# Changing a nanobody against a bacterial plasmid stabilization protein

The starting design is a nanobody whose binding loops rest against a mostly helical face of its target, a bacterial plasmid stabilization protein. All the structures and outcomes described here are computed, and none has been tested in the laboratory.

Target sequence: MKVKIDKSFEKDTKKVKDKKLLAKVADVIEQVQSSENNRGIKNLKKLKGSHNCYRIRVGEYRIGIIIEGEMVEFIRFLPRKNVYDQFP

Starting nanobody: EVQLVESGGGVVQPGGSLRLSCAASGFILMYSRVYWYRQAAGIERELIASIALGDPTGYVDSVKGRFTISRDNSENTMYLQMNSLRAEDTGLYYCAKDNRAKRRSTDSPEDRDYWGQGTLVTVSS

Predicted complex (target, then binder):
Amino acid sequence: MKVKIDKSFEKDTKKVKDKKLLAKVADVIEQVQSSENNRGIKNLKKLKGSHNCYRIRVGEYRIGIIIEGEMVEFIRFLPRKNVYDQFP
Amino acid sequence: EVQLVESGGGVVQPGGSLRLSCAASGFILMYSRVYWYRQAAGIERELIASIALGDPTGYVDSVKGRFTISRDNSENTMYLQMNSLRAEDTGLYYCAKDNRAKRRSTDSPEDRDYWGQGTLVTVSS
């Protein structure tokens, strides 16, 4: 799938100092790029009340994404408690 | 497919400056650990500098204060600004990347999974 990195995702990840967490984020991005469709994306959950919004679990964090066709936009990287309030 | 393409090498006098570029494709450079190496004739590749999100930039002692590693995330490109060049800086300069996040970072060139073809820097009177 095609990956687009939003500036808000850039800002969220720049705040993170945990090297192992950032390595996991990199792994997720590469996994999504190599996937043909949503079924190949691990730890994916569709978010209620929002069109084409999903989250990917990474430890205590969540990656907020928008999926339209073959395009996946990485929007936010937030603690799990914040993703439902601050994403989209 | 992961690709790294170096450019910007050339001939320069001692005390001069060059800026090397490493154009990346097939991965998002901002979320990877990427490296600059150099190789003088008949010698093993030497780590020069590294950059990764969440880590301080790394430099070998011989280039500290003279070389600056940076990246442009919008162009998916890494740079090496080389100032106050010396004859011992002559060599073939490579960019390199590991295949996924590694448990431990090492300086060894044998642990790098992807390499560019290199760009030649010659510092000569």

Residues are numbered sequentially along each chain, without an antibody numbering scheme. In the binder's CDR1, Tyr31 lies among target Ile5, Phe9, Thr13, Ala26 and Ile29 and hydrogen bonds to Thr13, while Met30 rests on target Glu10 and Lys14. In CDR2, Leu53 meets target Leu22, and Asp55 forms a salt bridge with target Lys19. Lys97 of CDR3 pairs with target Glu30, and framework Asn73 hydrogen bonds to target Glu10. Each variant is made from the best design so far, the incumbent, and compared with it.

## Gly26Thr/Met30His/Ser32Lys

What does Gly26Thr/Met30His/Ser32Lys do in CDR1?

Predicted binding is far weaker, and the starting design stays. Binder Met30 had lain against target Glu10 and Lys14, Ser32 had grazed target Glu30, and Gly26 had no lasting contact. The variant cannot be placed reliably on the target. Histidine may fit less well than flexible methionine, but the three changes cannot be separated.

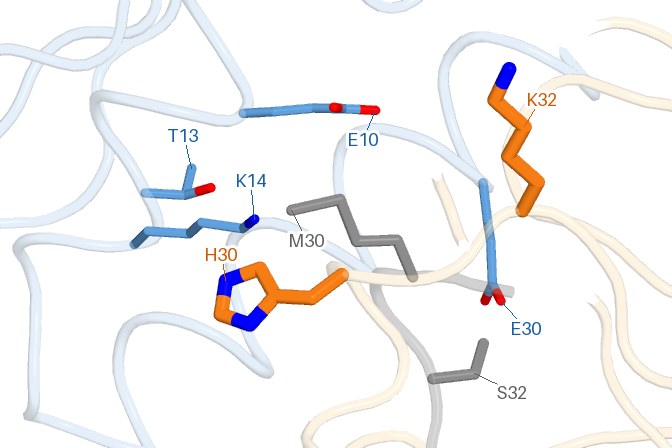
Met30His/Ser32Lys near target Glu10, Thr13, Lys14 and Glu30, with old side chains gray, new ones orange and target residues blue. In every panel, a dashed line is a polar contact in that particular model; the description keeps to bonds found in a majority of the models.

## Phe27Ile/Gly54Ala

How does Phe27Ile/Gly54Ala fare?

Predicted binding is about the same, so neither change is kept. Binder position 27 brushes target Gln33 with either side chain. Binder Gly54 had only skimmed target Leu22, and alanine's methyl group now rests on target Lys19, apparently too small an addition to matter.

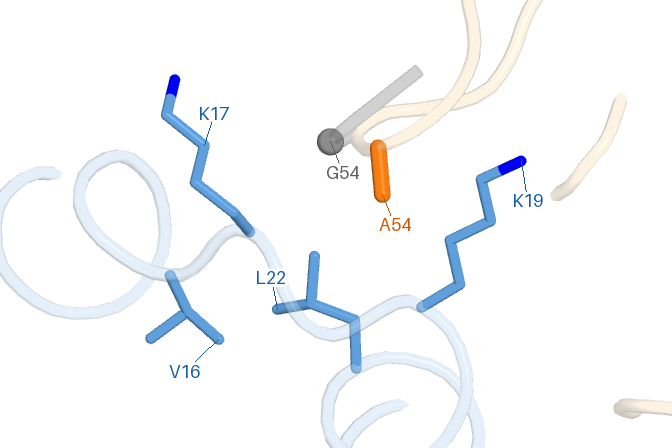
Gly54Ala beside target Val16, Lys17, Lys19 and Leu22.

## Pro56Asp

What follows from Pro56Asp in CDR2?

It weakens predicted binding and is dropped. The proline had no steady contact with the target, and the variant has no dependable pose, so contacts do not explain the result. Proline's rigid ring may help shape this version of the loop.

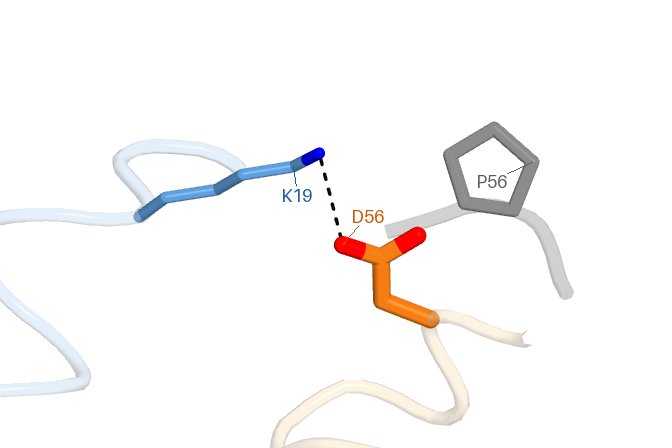
Pro56Asp with target Lys19.

## Ile28Val/Asp55Asn

Does Ile28Val/Asp55Asn make a difference?

Yes, predicted binding is weaker, and the incumbent stands. Binder Ile28 had lightly touched target Ile5, Ile29 and Gln33, and Asp55 had paired with target Lys19. The new placement is uncertain. Valine has less reach and neutral asparagine cannot form a salt bridge, so either could be responsible.

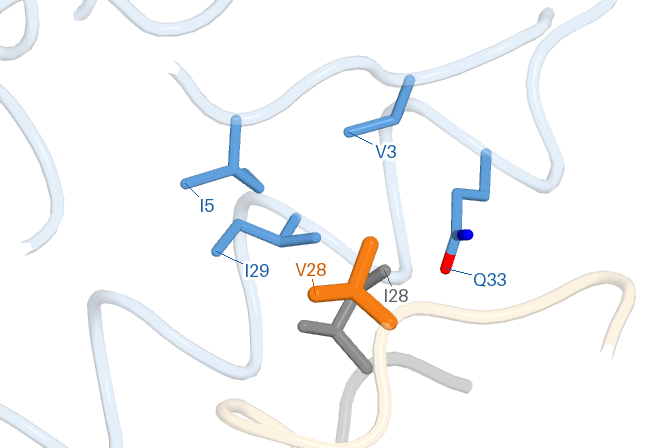
Ile28Val near target Val3, Ile5, Ile29 and Gln33.

## Tyr31Met/Ser32Arg

What happens with Tyr31Met/Ser32Arg?

The variant is predicted to bind far more weakly and is discarded. It has no reliable pose. Methionine lacks both the ring that binder Tyr31 set into the target's hydrophobic patch and the hydroxyl suited to bonding with target Thr13. That is a likely cause, though the bulky arginine next door may contribute.

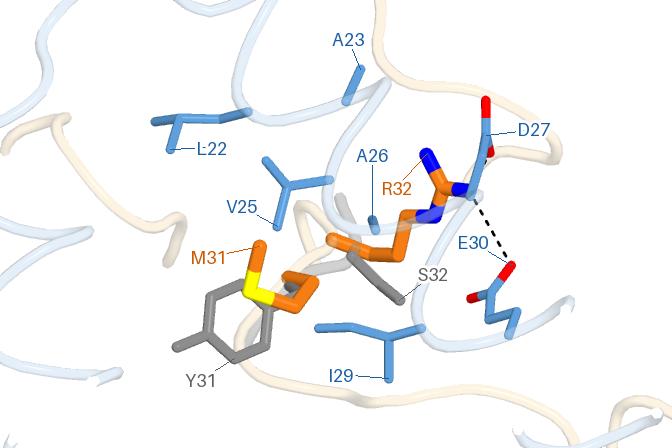
Tyr31Met/Ser32Arg facing target residues including Leu22, Ala26, Asp27, Ile29 and Glu30.

## Ala101Leu/Ser108Arg

How does the design respond to Ala101Leu/Ser108Arg in CDR3?

Predicted binding is stronger, and this variant becomes the incumbent. Binder Ala101 had grazed target Ala23 and Asp27, whereas the leucine grazes target Ser34. Position 108 has no steady contact before or after.

The new contacts belong to binder Arg100, which now rests on target Ala26, hydrogen bonds to the backbone of target Ala23 and uses its own backbone to bond with target Glu30. The gain may therefore come from a repositioned loop.

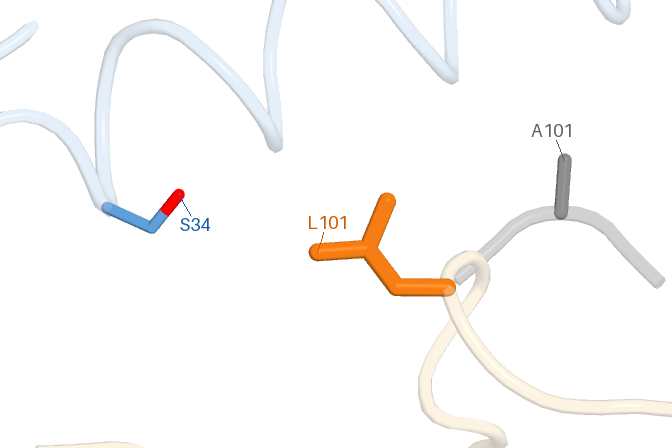
Ala101Leu near target Ser34, with the old binder laid onto the new pose.

## Arg103Lys

What does Arg103Lys do by itself?

Predicted binding is essentially unchanged, and the binder keeps its arginine. Both side chains are positive, and neither holds a contact with the target in this design.

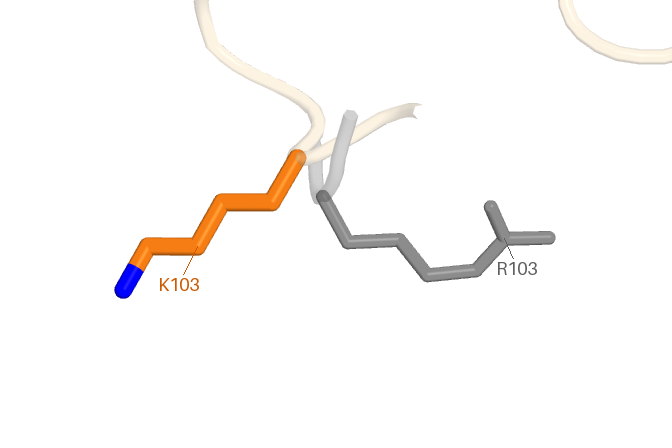
Arg103Lys, with no target residue close enough to be drawn.

## Leu29Ile/Gly54Met

Where does Leu29Ile/Gly54Met lead?

It leads to stronger predicted binding, and both changes carry forward. Binder Gly54 had only skimmed target Lys19 and Leu22, while methionine lies against both and against target Lys17. Lysine's hydrocarbon stem can partner a nonpolar side chain, and methionine reaches farther than the alanine tried earlier.

Binder Tyr31 loses its packing with target Val25, as does binder Asp55 with target Lys19. Position 29 has no steady contact either way, so Met54 is the likelier contributor, though it is not tested alone.

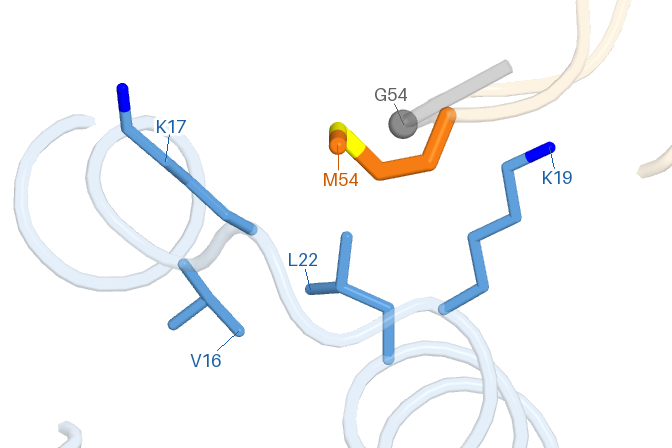
Gly54Met beside target Val16, Lys17, Lys19 and Leu22.

## Pro56Asp with Met54 present

What does Pro56Asp do on this incumbent?

This time predicted binding is far stronger, and the change is kept. Where proline had no lasting contact, binder Asp56 forms a salt bridge with target Lys19, taking over from Asp55. Binder Leu53 also gains target Ala23 and Ala26, although binder Arg100 loses its backbone bond to target Glu30.

The same change weakened predicted binding in the starting design, so its value depends on its surroundings. Nearby Met54 may position the loop for it, but the other intervening changes could matter too.

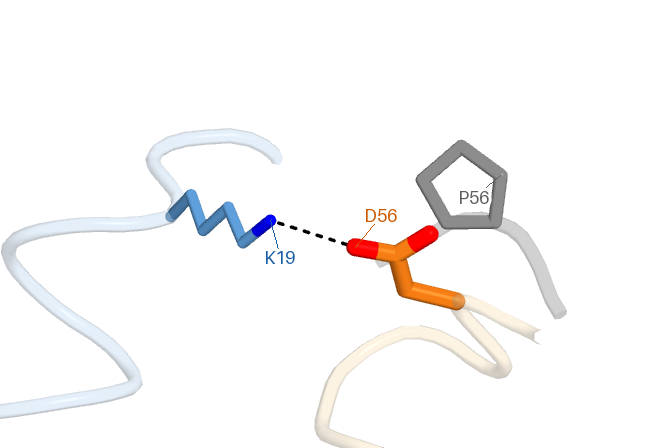
Pro56Asp with target Lys19.

## Met54Gln/Arg100Phe/Leu101Tyr

How does Met54Gln/Arg100Phe/Leu101Tyr compare?

Its predicted binding is weaker, so it is set aside. Binder Gln54 keeps target Leu22 and bonds to the backbone of target Thr13 and Val16, but no longer lies along the two lysines. Binder Phe100 meets target Asp27, Glu30 and Gln31, without arginine's salt bridge to Asp27 or its bond to Ala23. Position 101 shifts from target Glu30 and Gln31 to Ala23 and Ala26. The new contacts, which include backbone hydrogen bonds from both aromatic residues, seem not to repay those lost.

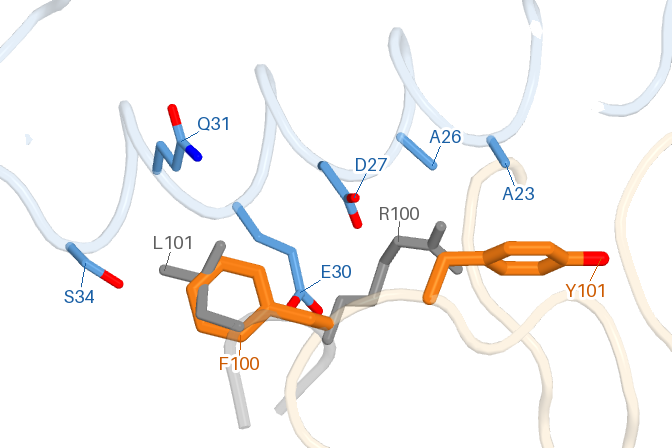
Arg100Phe/Leu101Tyr along target Ala23, Ala26, Asp27, Glu30, Gln31 and Ser34.

## Ile28Tyr/Leu53Phe/Asn99Ser

What comes of Ile28Tyr/Leu53Phe/Asn99Ser?

Predicted binding becomes far weaker, and the incumbent remains. Binder position 28 keeps target Ile5 but loses Val3, and position 53 keeps target Leu22 and Ala23 but loses Ala26. Binder Met54 also leaves target Lys19, while position 99 still just brushes target Glu30. The rings may fit these spots less well than branched aliphatic chains do.

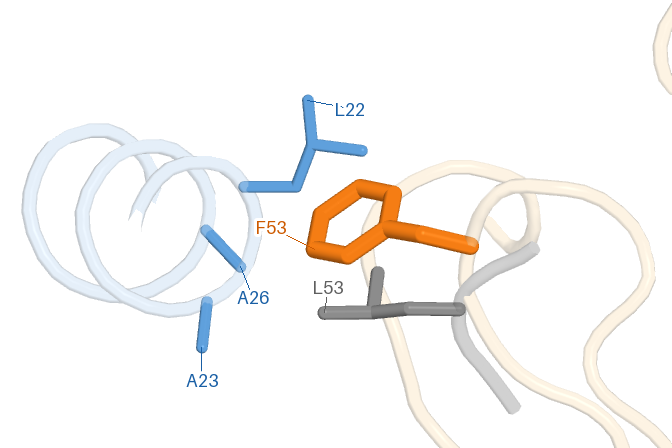
Leu53Phe against target Leu22, Ala23 and Ala26.

## Asp98Leu/Leu101Arg

What is the effect of Asp98Leu/Leu101Arg?

Much weaker predicted binding rules this variant out. Binder Arg101 gains a salt bridge with target Asp27 in place of leucine's packing against target Glu30 and Gln31. Meanwhile binder Arg100 loses its own bridge to Asp27 and its hold on target Ala23 and Ala26, and position 98 loses a faint contact with Glu30. The new arginine may displace a better placed one, or the loop may need Asp98 for its shape.

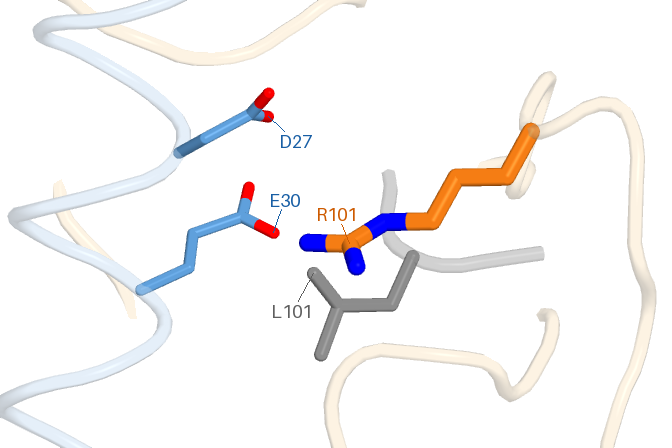
Leu101Arg near target Asp27 and Glu30, with the old binder laid onto the new pose.

## Arg33Lys/Arg103Lys/Thr106Ser

Does Arg33Lys/Arg103Lys/Thr106Ser alter the picture?

It strengthens predicted binding, and all three changes are adopted. Binder Arg103 had by now come within grazing distance of target Asp27, and lysine forms a salt bridge there. Positions 33 and 106 have no steady target contact. The bridge is a plausible cause, but Arg103Lys alone made no difference earlier, so it may need the present loop arrangement or its companion changes.

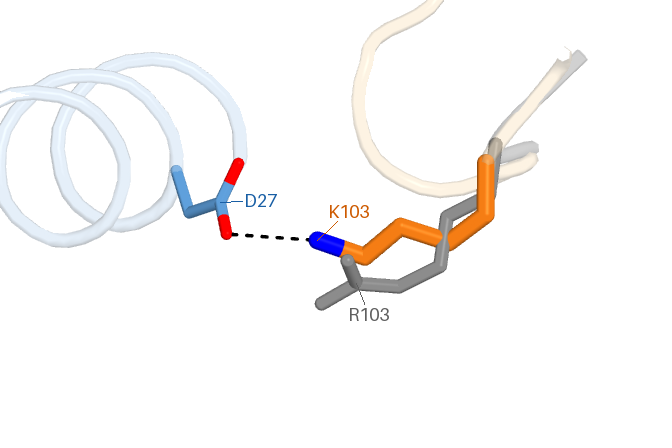
Arg103Lys with target Asp27.

## Asp56Glu/Asn99Ile

How does Asp56Glu/Asn99Ile turn out?

Predicted binding stays about level, and the incumbent is retained. Binder Glu56 preserves the salt bridge with target Lys19 and adds some packing, which suggests either acid can serve. Position 99 still only skims target Glu30. New backbone bonds from binder Arg100 and Leu101 to Glu30 bring no evident net gain.

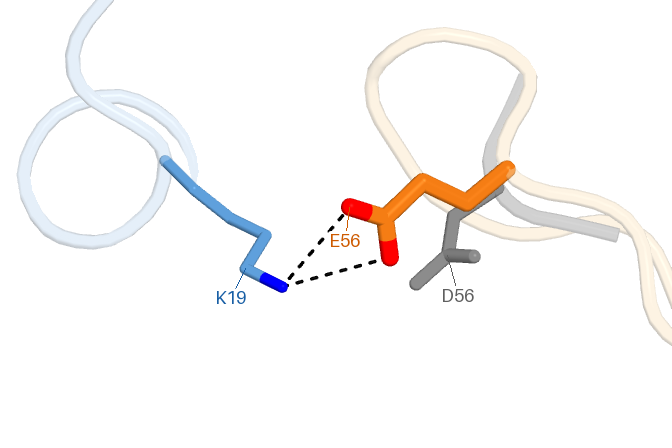
Asp56Glu with target Lys19.

## Leu53Tyr/Arg100Tyr

What about Leu53Tyr/Arg100Tyr?

Predicted binding is far weaker, and neither tyrosine is kept. Binder Tyr53 covers the same target residues as leucine. Binder Tyr100 lies against target Glu30, Gln31 and Ser34, giving up arginine's links to Ala23, Ala26 and Asp27. Binder Leu101 loses target Glu30 and Gln31, and Met54 loses target Lys19. Removing a positive charge from this acidic stretch probably hurts, though bulk at 53 may as well.

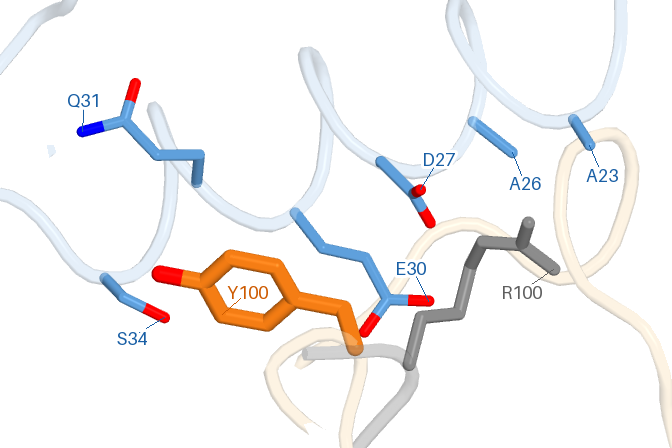
Arg100Tyr along target Ala23, Ala26, Asp27, Glu30, Gln31 and Ser34.

## Phe27Asp/Ile28Pro

How does CDR1 take Phe27Asp/Ile28Pro?

The variant has far weaker predicted binding and is left behind. Binder Asp27 hydrogen bonds to target Gln33, which phenylalanine only brushed, but it also brings a negative charge close to target Glu30. Binder Pro28 keeps target Ile5 and adds target Ile29. Charge repulsion, proline's constraint on the backbone, or both may outweigh these additions.

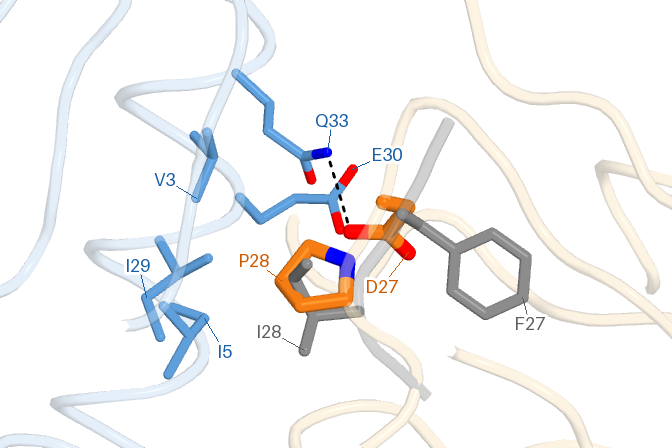
Phe27Asp/Ile28Pro near target Val3, Ile5, Ile29, Glu30 and Gln33.

## Tyr31Asn/Leu101Ile

What results from Tyr31Asn/Leu101Ile?

Predicted binding weakens greatly, and the incumbent holds. No trustworthy pose emerges. Binder Leu101 had rested on target Asp27, Glu30 and Gln31, and isoleucine is chemically similar. Small, polar asparagine is the likelier cause, since it would be expected to leave much of the hydrophobic patch under binder Tyr31 uncovered.

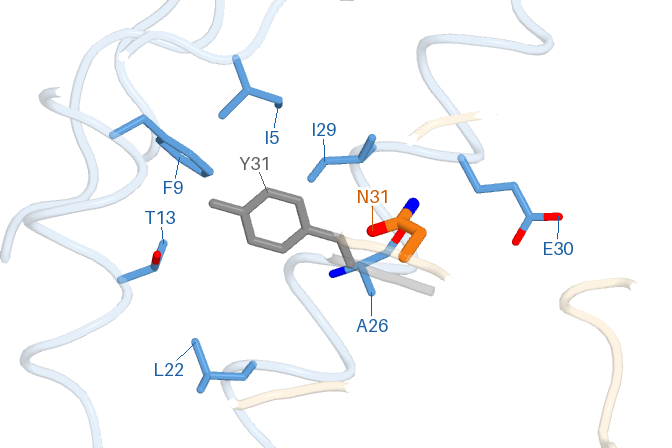
Tyr31Asn among target Ile5, Phe9, Thr13, Leu22, Ala26, Ile29 and Glu30.

## The resulting design

The best design overall carries Leu29Ile/Arg33Lys/Gly54Met/Pro56Asp/Ala101Leu/Arg103Lys/Thr106Ser/Ser108Arg. Its predicted binding is far stronger than the starting design's, and its interface is modelled with confidence.

Final nanobody: EVQLVESGGGVVQPGGSLRLSCAASGFIIMYSKVYWYRQAAGIERELIASIALMDDTGYVDSVKGRFTISRDNSENTMYLQMNSLRAEDTGLYYCAKDNRLKKRSSDRPEDRDYWGQGTLVTVSS

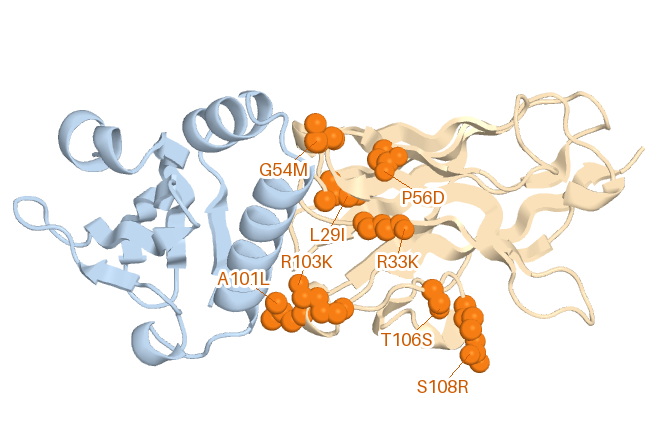
The whole final complex, with the target pale blue, the binder pale orange and the side chains that differ from the start as orange spheres.

What does this target want from a binder?

In CDR1, the predictions favor tyrosine at 31, covering the patch around target Ile5, Phe9 and Ile29 and bonding to Thr13, flanked by the binder's nonpolar Ile28 and Met30. In CDR2 they favor leucine at 53 against target Leu22, Ala23 and Ala26, and a long, flexible methionine at 54 along target Lys17 and Lys19. An acid at 56 pairs with Lys19, though it helps only after other changes are in place.

In CDR3 they favor positive side chains facing the target's acidic helix surface: Lys97 for target Glu30, and Arg100 and Lys103 for target Asp27, with Leu101 packed alongside.

The predictions disfavor variants that replace binder Tyr31, replace or dislodge Arg100, put aromatic rings at 28 or 53, or combine an acid at 27, near target Glu30, with proline at 28. Each of these warnings is inferred from changes made together.